# Designing a nanobody against a Pedobacter ferric uptake regulator family protein

Target sequence: MKNNPPMLTAFTAPISIIDYTELIKEEIIDKIRIYCRSRRMLSSEKRTSIALRLFEVKDFIHPETLWMMLKKENINVSIGCVYTNLRLMEEAGVAISRIDGNRLTLYRIR

Starting nanobody, numbered sequentially along the chain: QVQLQESGGGLVQAGGSLRLSCAASGTIFGLGVRGWYRQAPGKEREFVAAILQSGRTKYADSVKGRFTISRDNAKNTVYLQMNSLKPEDTAVYYCAVIAYDLDTGELLAYWGQGTQVTVSS

Backbone model:
Amino acid sequence: MKNNPPMLTAFTAPISIIDYTELIKEEIIDKIRIYCRSRRMLSSEKRTSIALRLFEVKDFIHPETLWMMLKKENINVSIGCVYTNLRLMEEAGVAISRIDGNRLTLYRIR
Amino acid sequence: QVQLQESGGGLVQAGGSLRLSCAASGTIFGLGVRGWYRQAPGKEREFVAAILQSGRTKYADSVKGRFTISRDNAKNTVYLQMNSLKPEDTAVYYCAVIAYDLDTGELLAYWGQGTQVTVSS
């Protein structure tokens, strides 16, 4: 766990963080779309939901934990769908993974 | 650390044009968006335009059709072409880099010092 000072910038925080968050969400979706198009894969609202939820967590998370969060929000995806799409997001350069101390793969937005 | 250098501001008559430039130096990590904001006297800073790494652009409603954001990746520079300027466009214009810090997962905003644009009647 890294204990960095809050907001490690030399600049004052912007007036509306919401505008920046929405722009980053669009960048995530665009990168996934471009990757999927290059692989002739169809668009998916489920894939978009997984990606945006991962972005909102902002930390490394077990795929099973992410799946449970989506289920509580009535987003109907299988655990297999979550795993497949997290791997896809890493291939697309949108997510990164690491192995925790129990040899489980964790994912975070890149 | 990101350093932003703005140029191109000035005084112009209504209906005129200006082109702002923002050269960035330093390292930008993770997902990042380049953009422009502006702040008129006595008002809060507001969004003007952004360009995503994908090349997609976004504009505030008040500037659509008049302003164009573009970039030159070789020079690490973003431009704001401002046409059909109105007195209401008078403001300090700030370029911004919004980046996702891979190590902390935080959104970080880097700002330039601003360049004044004044549009006279």

Structures and effects on binding alike come from computer modelling, not from measurement.

## Step 1: Arginine in place of Gly32

Is the nanobody with this CDR1 change a weaker or stronger partner for the target?

Result: Apparently neither, by prediction. Neither version is placed reliably on the target, so contacts explain nothing here. The starting design remains the reference, meaning the best design so far, on which each step builds.

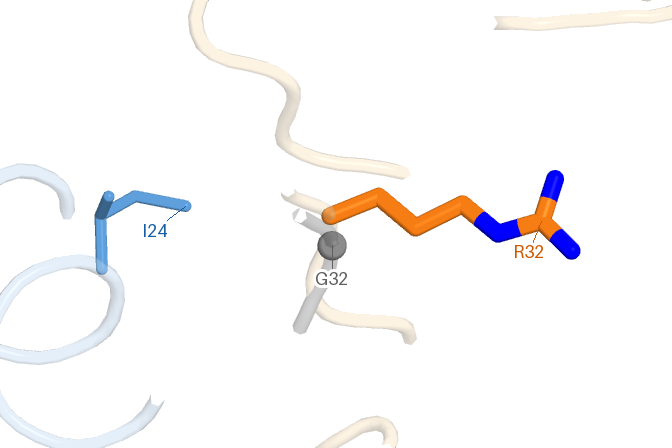
Arginine (orange) in place of binder Gly32 (gray), with target Ile24 (blue). Dashes in these pictures mark polar contacts in a single prediction; a bond that most other predictions lack is treated as absent in the text.

## Step 2: Aspartate in place of Ser54

Is this CDR2 change likely to strengthen binding?

Result: No, it is predicted to weaken it. A small neutral side chain becomes acidic, but with both poses uncertain, its partners are unknown. Serine stays.

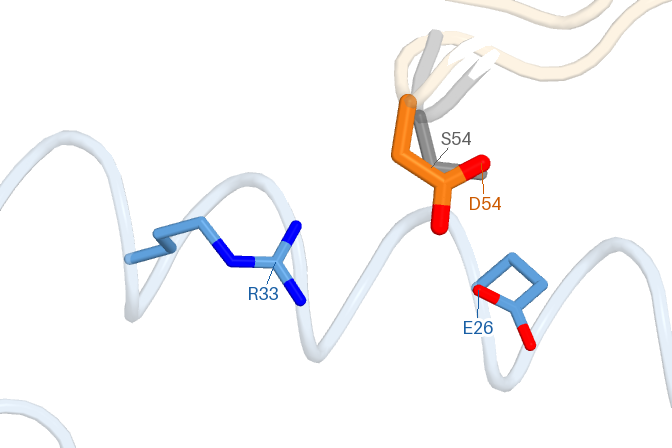
Aspartate in place of binder Ser54, the old binder overlaid on the new pose, with target Glu26 and Arg33.

## Step 3: Phenylalanine in place of Leu52, asparagine in place of Ser54

Is this double CDR2 variant a poorer binder than the reference?

Result: Yes, it is modelled as poorer and is dropped. Both side chains grow, but no dependable contacts show which matters.

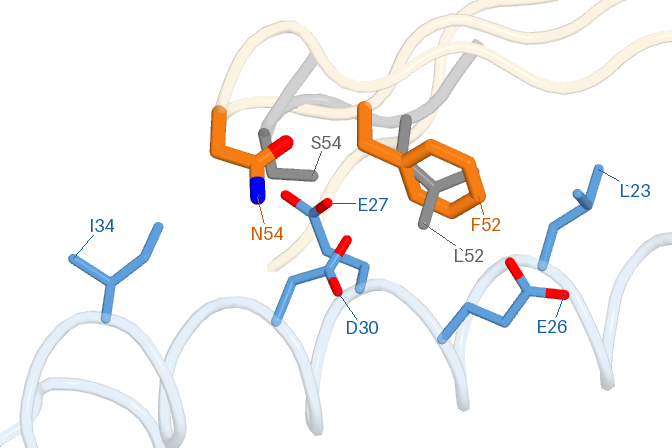
Phenylalanine and asparagine in place of binder Leu52 and Ser54, with target Leu23, Glu26, Glu27, Asp30 and Ile34.

## Step 4: Arginine in place of Ser54

What does a long, positive side chain here do to the interaction?

Result: It loosens the predicted interaction and is discarded. The pose remains unsettled, but since aspartate also loses, the sign of the charge seems not to be the whole problem.

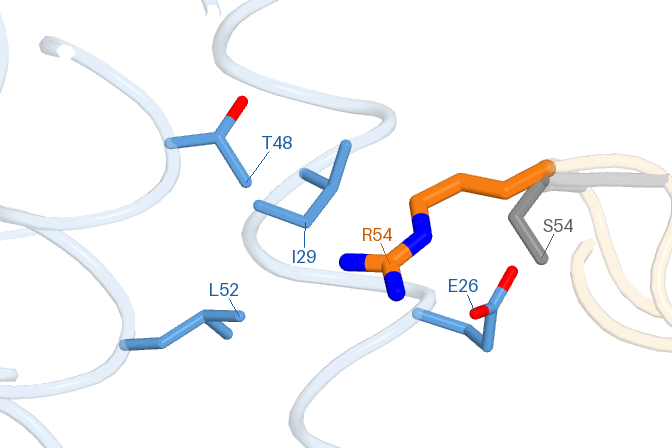
Arginine in place of binder Ser54, the old binder overlaid on the new pose, with target Glu26, Ile29, Thr48 and Leu52.

## Step 5: Phenylalanine in place of Ile98

Which direction does binding move with this CDR3 change?

Result: Nowhere; computed binding stays about flat. Unlike the reference, the variant has a credible pose, its ring lying against target Tyr20 and Leu23. Such nonpolar neighbours suit phenylalanine, yet no clear gain follows, so isoleucine stays.

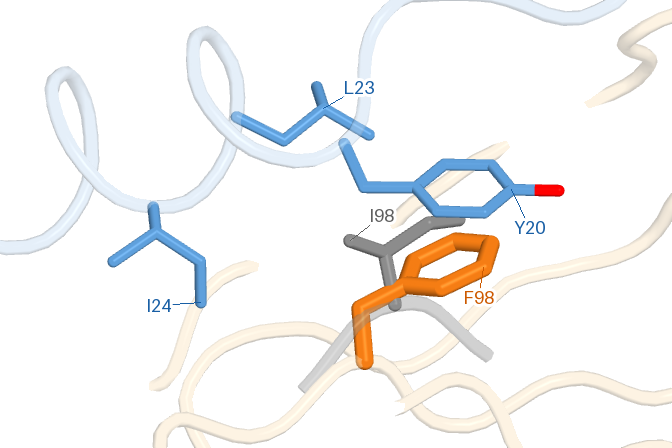
Phenylalanine in place of binder Ile98, with target Tyr20, Leu23 and Ile24.

## Step 6: Serine in place of Gly32, asparagine in place of Ser54

Which way do these CDR1 and CDR2 changes shift affinity?

Result: Downward; predicted affinity drops, and neither is kept. There is no trustworthy interface to inspect, and their effects cannot be separated.

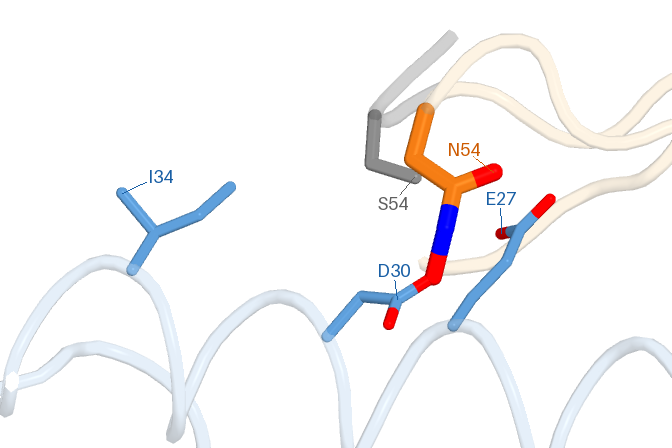
Asparagine in place of binder Ser54, with target Glu27, Asp30 and Ile34.

## Step 7: Lysine in place of Ser54

Is this CDR2 variant a weaker or stronger partner?

Result: Weaker, the prediction suggests, so serine stays. Placement is still uncertain, but the losses with aspartate, arginine and lysine imply that this position prefers something small or uncharged.

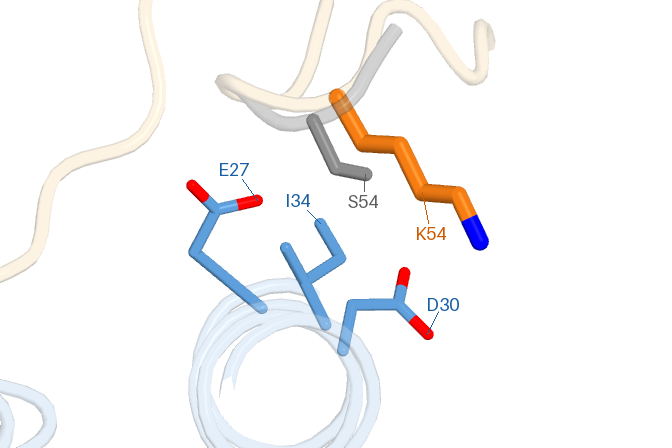
Lysine in place of binder Ser54, with target Glu27, Asp30 and Ile34.

## Step 8: Serine in place of Leu52

Is a small polar residue at this CDR2 position likely to strengthen binding?

Result: No, it is predicted to be about neutral. Losing the hydrophobic side chain has no clear cost while the binder lacks a settled pose. Leucine is retained.

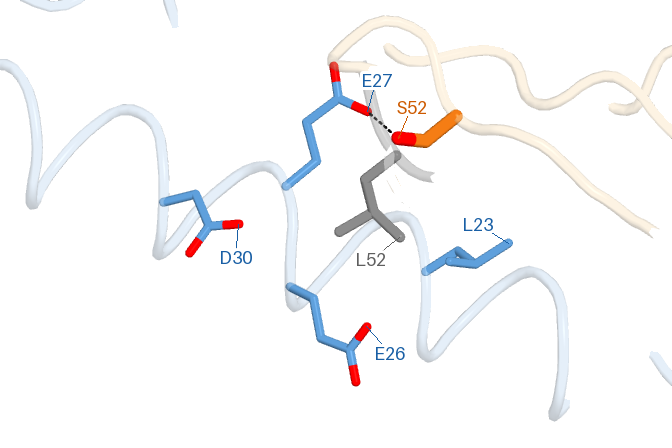
Serine in place of binder Leu52, with target Leu23, Glu26, Glu27 and Asp30.

## Step 9: Asparagine in place of Ser54, isoleucine in place of Leu102

Is this CDR2 and CDR3 variant a poorer binder than the reference?

Result: Yes, poorer as modelled, and it is set aside. Its contacts are unresolved. Asparagine at binder position 54 recurs in the losing pairs, which makes it a suspect, though no variant isolates it.

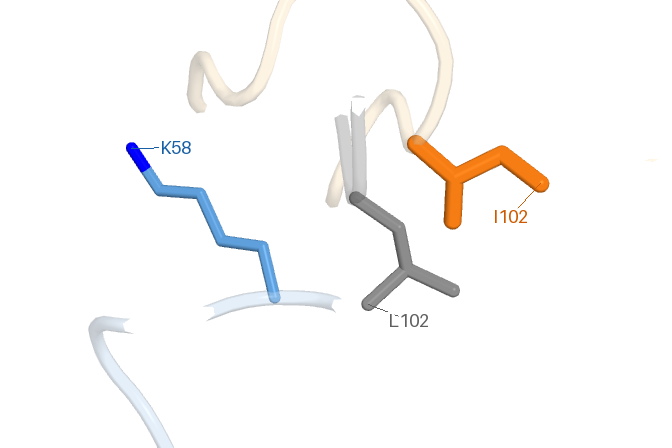
Isoleucine in place of binder Leu102, the old binder overlaid on the new pose, with target Lys58.

## Step 10: Asparagine in place of Val33

What does this CDR1 change do to the interaction?

Result: It loosens the computed interaction, so valine stays. A polar amide may be a poor substitute for a nonpolar side chain here, though neither pose is firm enough to tell.

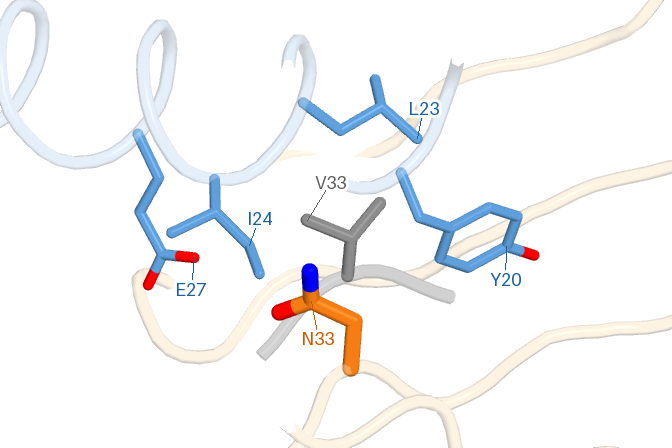
Asparagine in place of binder Val33, with target Tyr20, Leu23, Ile24 and Glu27.

## Step 11: Serine in place of Thr104

Which direction does binding move with this CDR3 change?

Result: Predicted binding stays about level. The hydroxyl survives, a methyl group goes, and the docking remains uncertain. The starting design is still the reference.

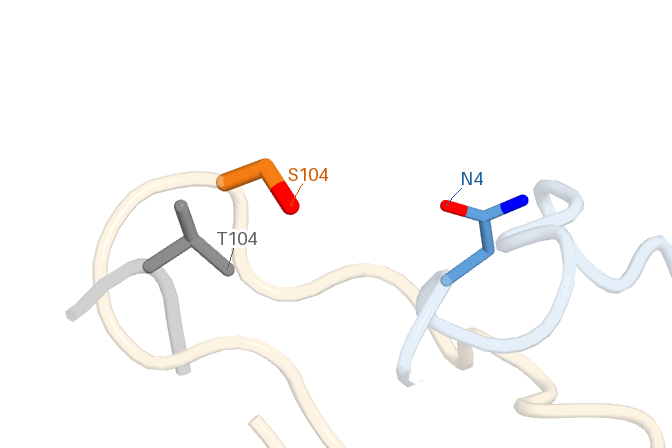
Serine in place of binder Thr104, with target Asn4.

## Step 12: Alanine in place of Leu102

Which way does shortening this CDR3 side chain shift affinity?

Result: Upward; expected affinity rises. The previously uncertain pose becomes well defined, with a backbone hydrogen bond between binder Ala102 and target Arg108. Less bulk may let the loop approach that target strand. This variant becomes the reference.

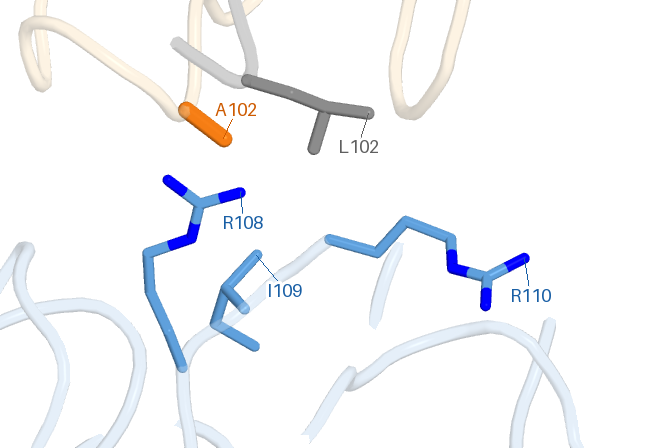
Alanine in place of binder Leu102, the old binder overlaid on the new pose, with target Arg108, Ile109 and Arg110.

## Step 13: Valine in place of Leu107

Is this CDR3 variant a weaker or stronger partner?

Result: Stronger, it appears from the prediction, and valine is carried forward. Leucine rests against target Tyr20 and Thr21, whereas valine meets Tyr20 and the nonpolar Ile24.

The pose also shifts. Binder Leu52, Lys58 and Ile98 gain packing against target Asp30, Glu26 and Ile24, respectively. Binder Tyr37 loses its hydrogen bond to target Tyr20, and binder Ser54 its packing against target Asp30. The shorter side chain may let the nanobody sit better along the helix.

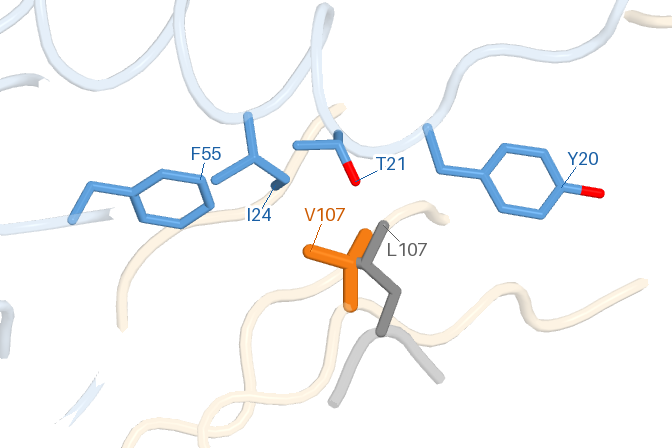
Valine in place of binder Leu107, with target Tyr20, Thr21, Ile24 and Phe55.

## Step 14: Aspartate in place of Phe29, asparagine in place of Gly32

Are these CDR1 changes likely to strengthen binding?

Result: Yes, predicted binding improves, and both join the reference. Binder position 29 has no lasting target contact before or after, and position 32 only grazes target Ile24 and Glu27 in either form. The contacts do not explain the gain, and neither change can be credited alone.

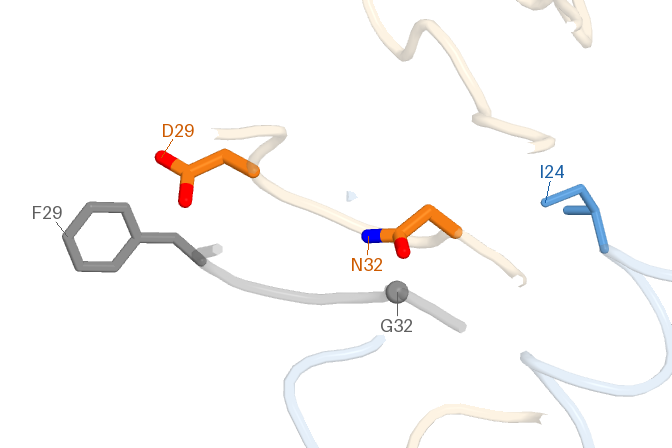
Aspartate and asparagine in place of binder Phe29 and Gly32, with target Ile24.

## Step 15: Histidine in place of Gln53

Is this CDR2 variant a poorer binder than the reference?

Result: No, it is modelled as roughly equivalent. Both residues lie against target Glu27 and share a backbone hydrogen bond with it. Histidine trades glutamine's hydrogen bond to target Lys31 for another to Glu27, seemingly an even exchange. Glutamine stays.

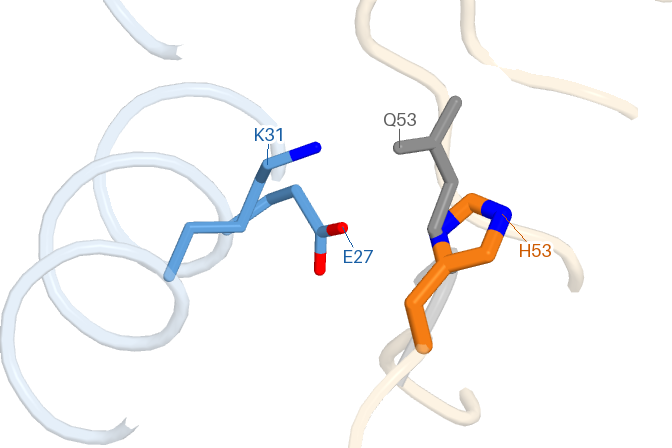
Histidine in place of binder Gln53, with target Glu27 and Lys31.

## Step 16: Aspartate in place of Gln53

What does a negative charge here do to the interaction?

Result: Nothing notable; the predicted interaction holds, and the reference stands. Aspartate keeps the backbone hydrogen bond and forms a salt bridge with target Lys31, but loses the packing against target Glu27 and brings a like charge near it. These effects plausibly cancel.

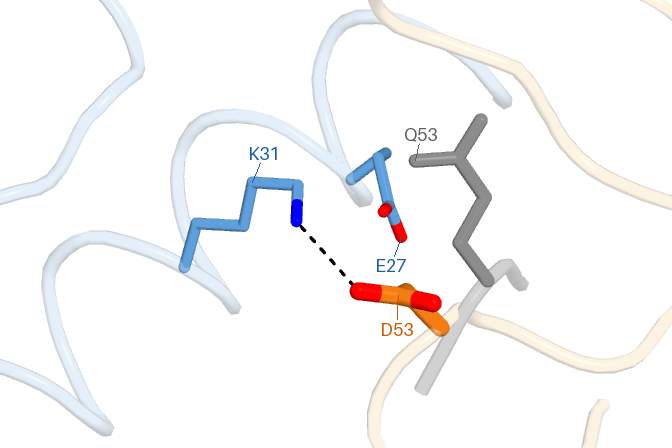
Aspartate in place of binder Gln53, with target Glu27 and Lys31.

## Step 17: Leucine in place of Val107

Which direction does binding move when leucine returns to this CDR3 position?

Result: Downward, as computed, so valine stays. Leucine now touches target Ile24 as well as Tyr20 and Thr21, so reaching Ile24 cannot alone explain valine's advantage. Binder Ser54 regains packing against target Asp30, while binder Leu52 and Ile98 lose theirs against target Asp30 and Ile24. This partly reverses step 13, suggesting that size here affects the wider fit.

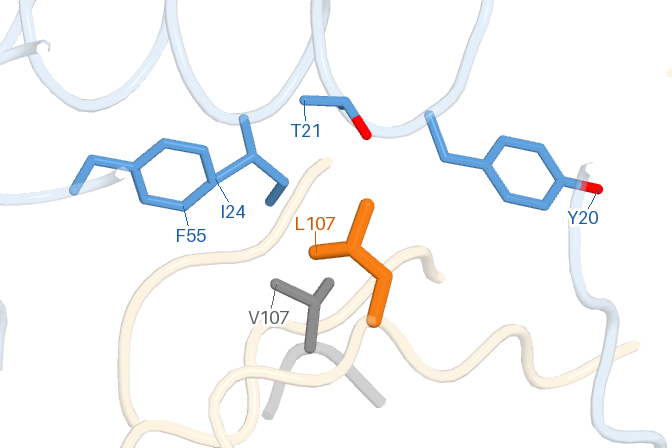
Leucine in place of binder Val107, with target Tyr20, Thr21, Ile24 and Phe55.

## Step 18: Tryptophan in place of Leu31

Which way does a large aromatic residue in CDR1 shift affinity?

Result: Neither way; predicted affinity is about unchanged, and leucine stays. Leucine contacts target Ile28 and Lys31. Tryptophan adds target Ile24, Glu27, Val94 and Ile109, plus a hydrogen bond to the Arg110 backbone.

Rearrangements may offset this. Binder Gln53 loses its hydrogen bond to target Lys31, and binder Tyr100 its packing against target Ile109. Binder Leu52 moves from target Asp30 to Glu27, while binder Ser54 settles against that aspartate.

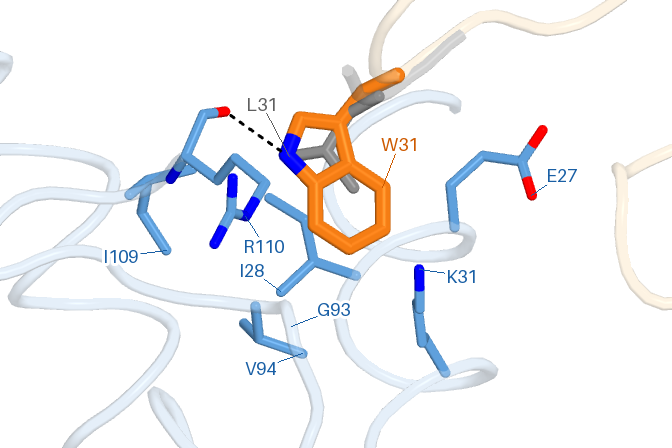
Tryptophan in place of binder Leu31, with target Glu27, Ile28, Lys31, Gly93, Val94, Ile109 and Arg110.

## Step 19: Leucine in place of Ala50

Is this CDR2 variant a weaker or stronger partner?

Result: Weaker, by prediction, so alanine stays. Alanine only brushes target Leu23, whereas leucine presses against it, and binder Leu52 gains contact with target Glu27. However, binder Val33 and Tyr37 lose their packing against target Glu27 and Tyr20. The added bulk may push these neighbours away.

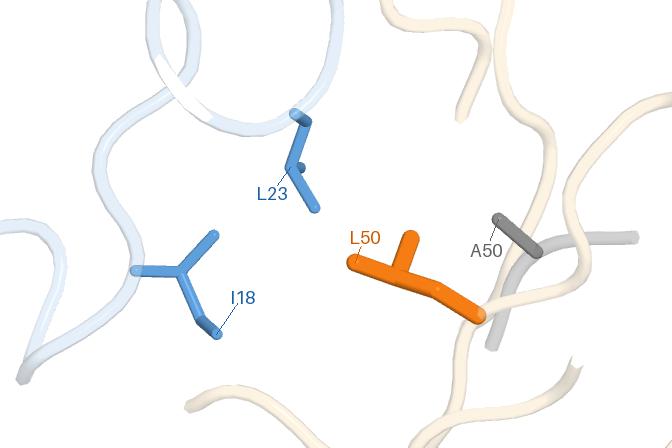
Leucine in place of binder Ala50, with target Ile18 and Leu23.

## The final design

The best design is that of step 14, predicted to bind far better than the start. It carries aspartate in place of Phe29, asparagine in place of Gly32, alanine in place of Leu102 and valine in place of Leu107.

Final sequence: QVQLQESGGGLVQAGGSLRLSCAASGTIDGLNVRGWYRQAPGKEREFVAAILQSGRTKYADSVKGRFTISRDNAKNTVYLQMNSLKPEDTAVYYCAVIAYDADTGEVLAYWGQGTQVTVSS

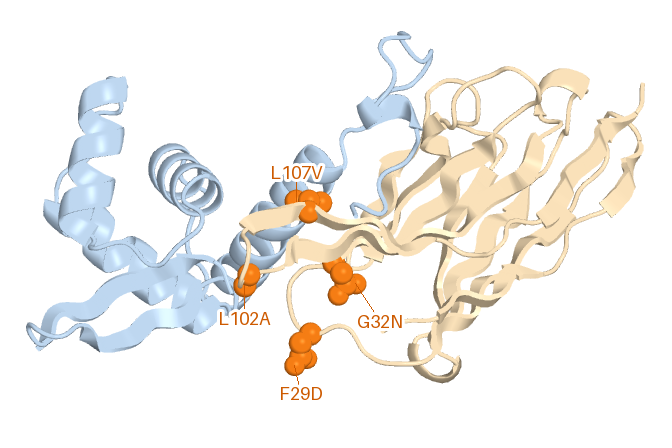
The final complex, target pale blue and binder pale orange, with side chains that differ from the start as orange spheres.

## What does this target want from a binder?

The predictions favor nonpolar and aromatic cover for the target's helical face around Tyr20, Leu23 and Ile24. Binder Val33, Ile98, Tyr100, Val107 and Ala109 supply it, with framework Tyr37 and Trp111. Binder Leu31 and Phe47 extend it to target Ile28 and Ile18.

For the charged surface, they favor complementary polar groups. Binder Arg56, Lys58 and Asp103 form salt bridges with target Asp30, Glu26 and Arg108, respectively, and binder Ser54 hydrogen-bonds to target Asp30. Binder position 53 tolerates histidine or aspartate, both preserving the backbone hydrogen bond to target Glu27.

They also favor compact binder residues at Ala50, Ala102 and Val107, and the unexplained pairing of Asp29 with Asn32. They argue against leucine at 50, 102 or 107, larger charged residues at 54, and asparagine at 33. Extra contact at a single position need not improve predicted binding when the rest of the interface gives way.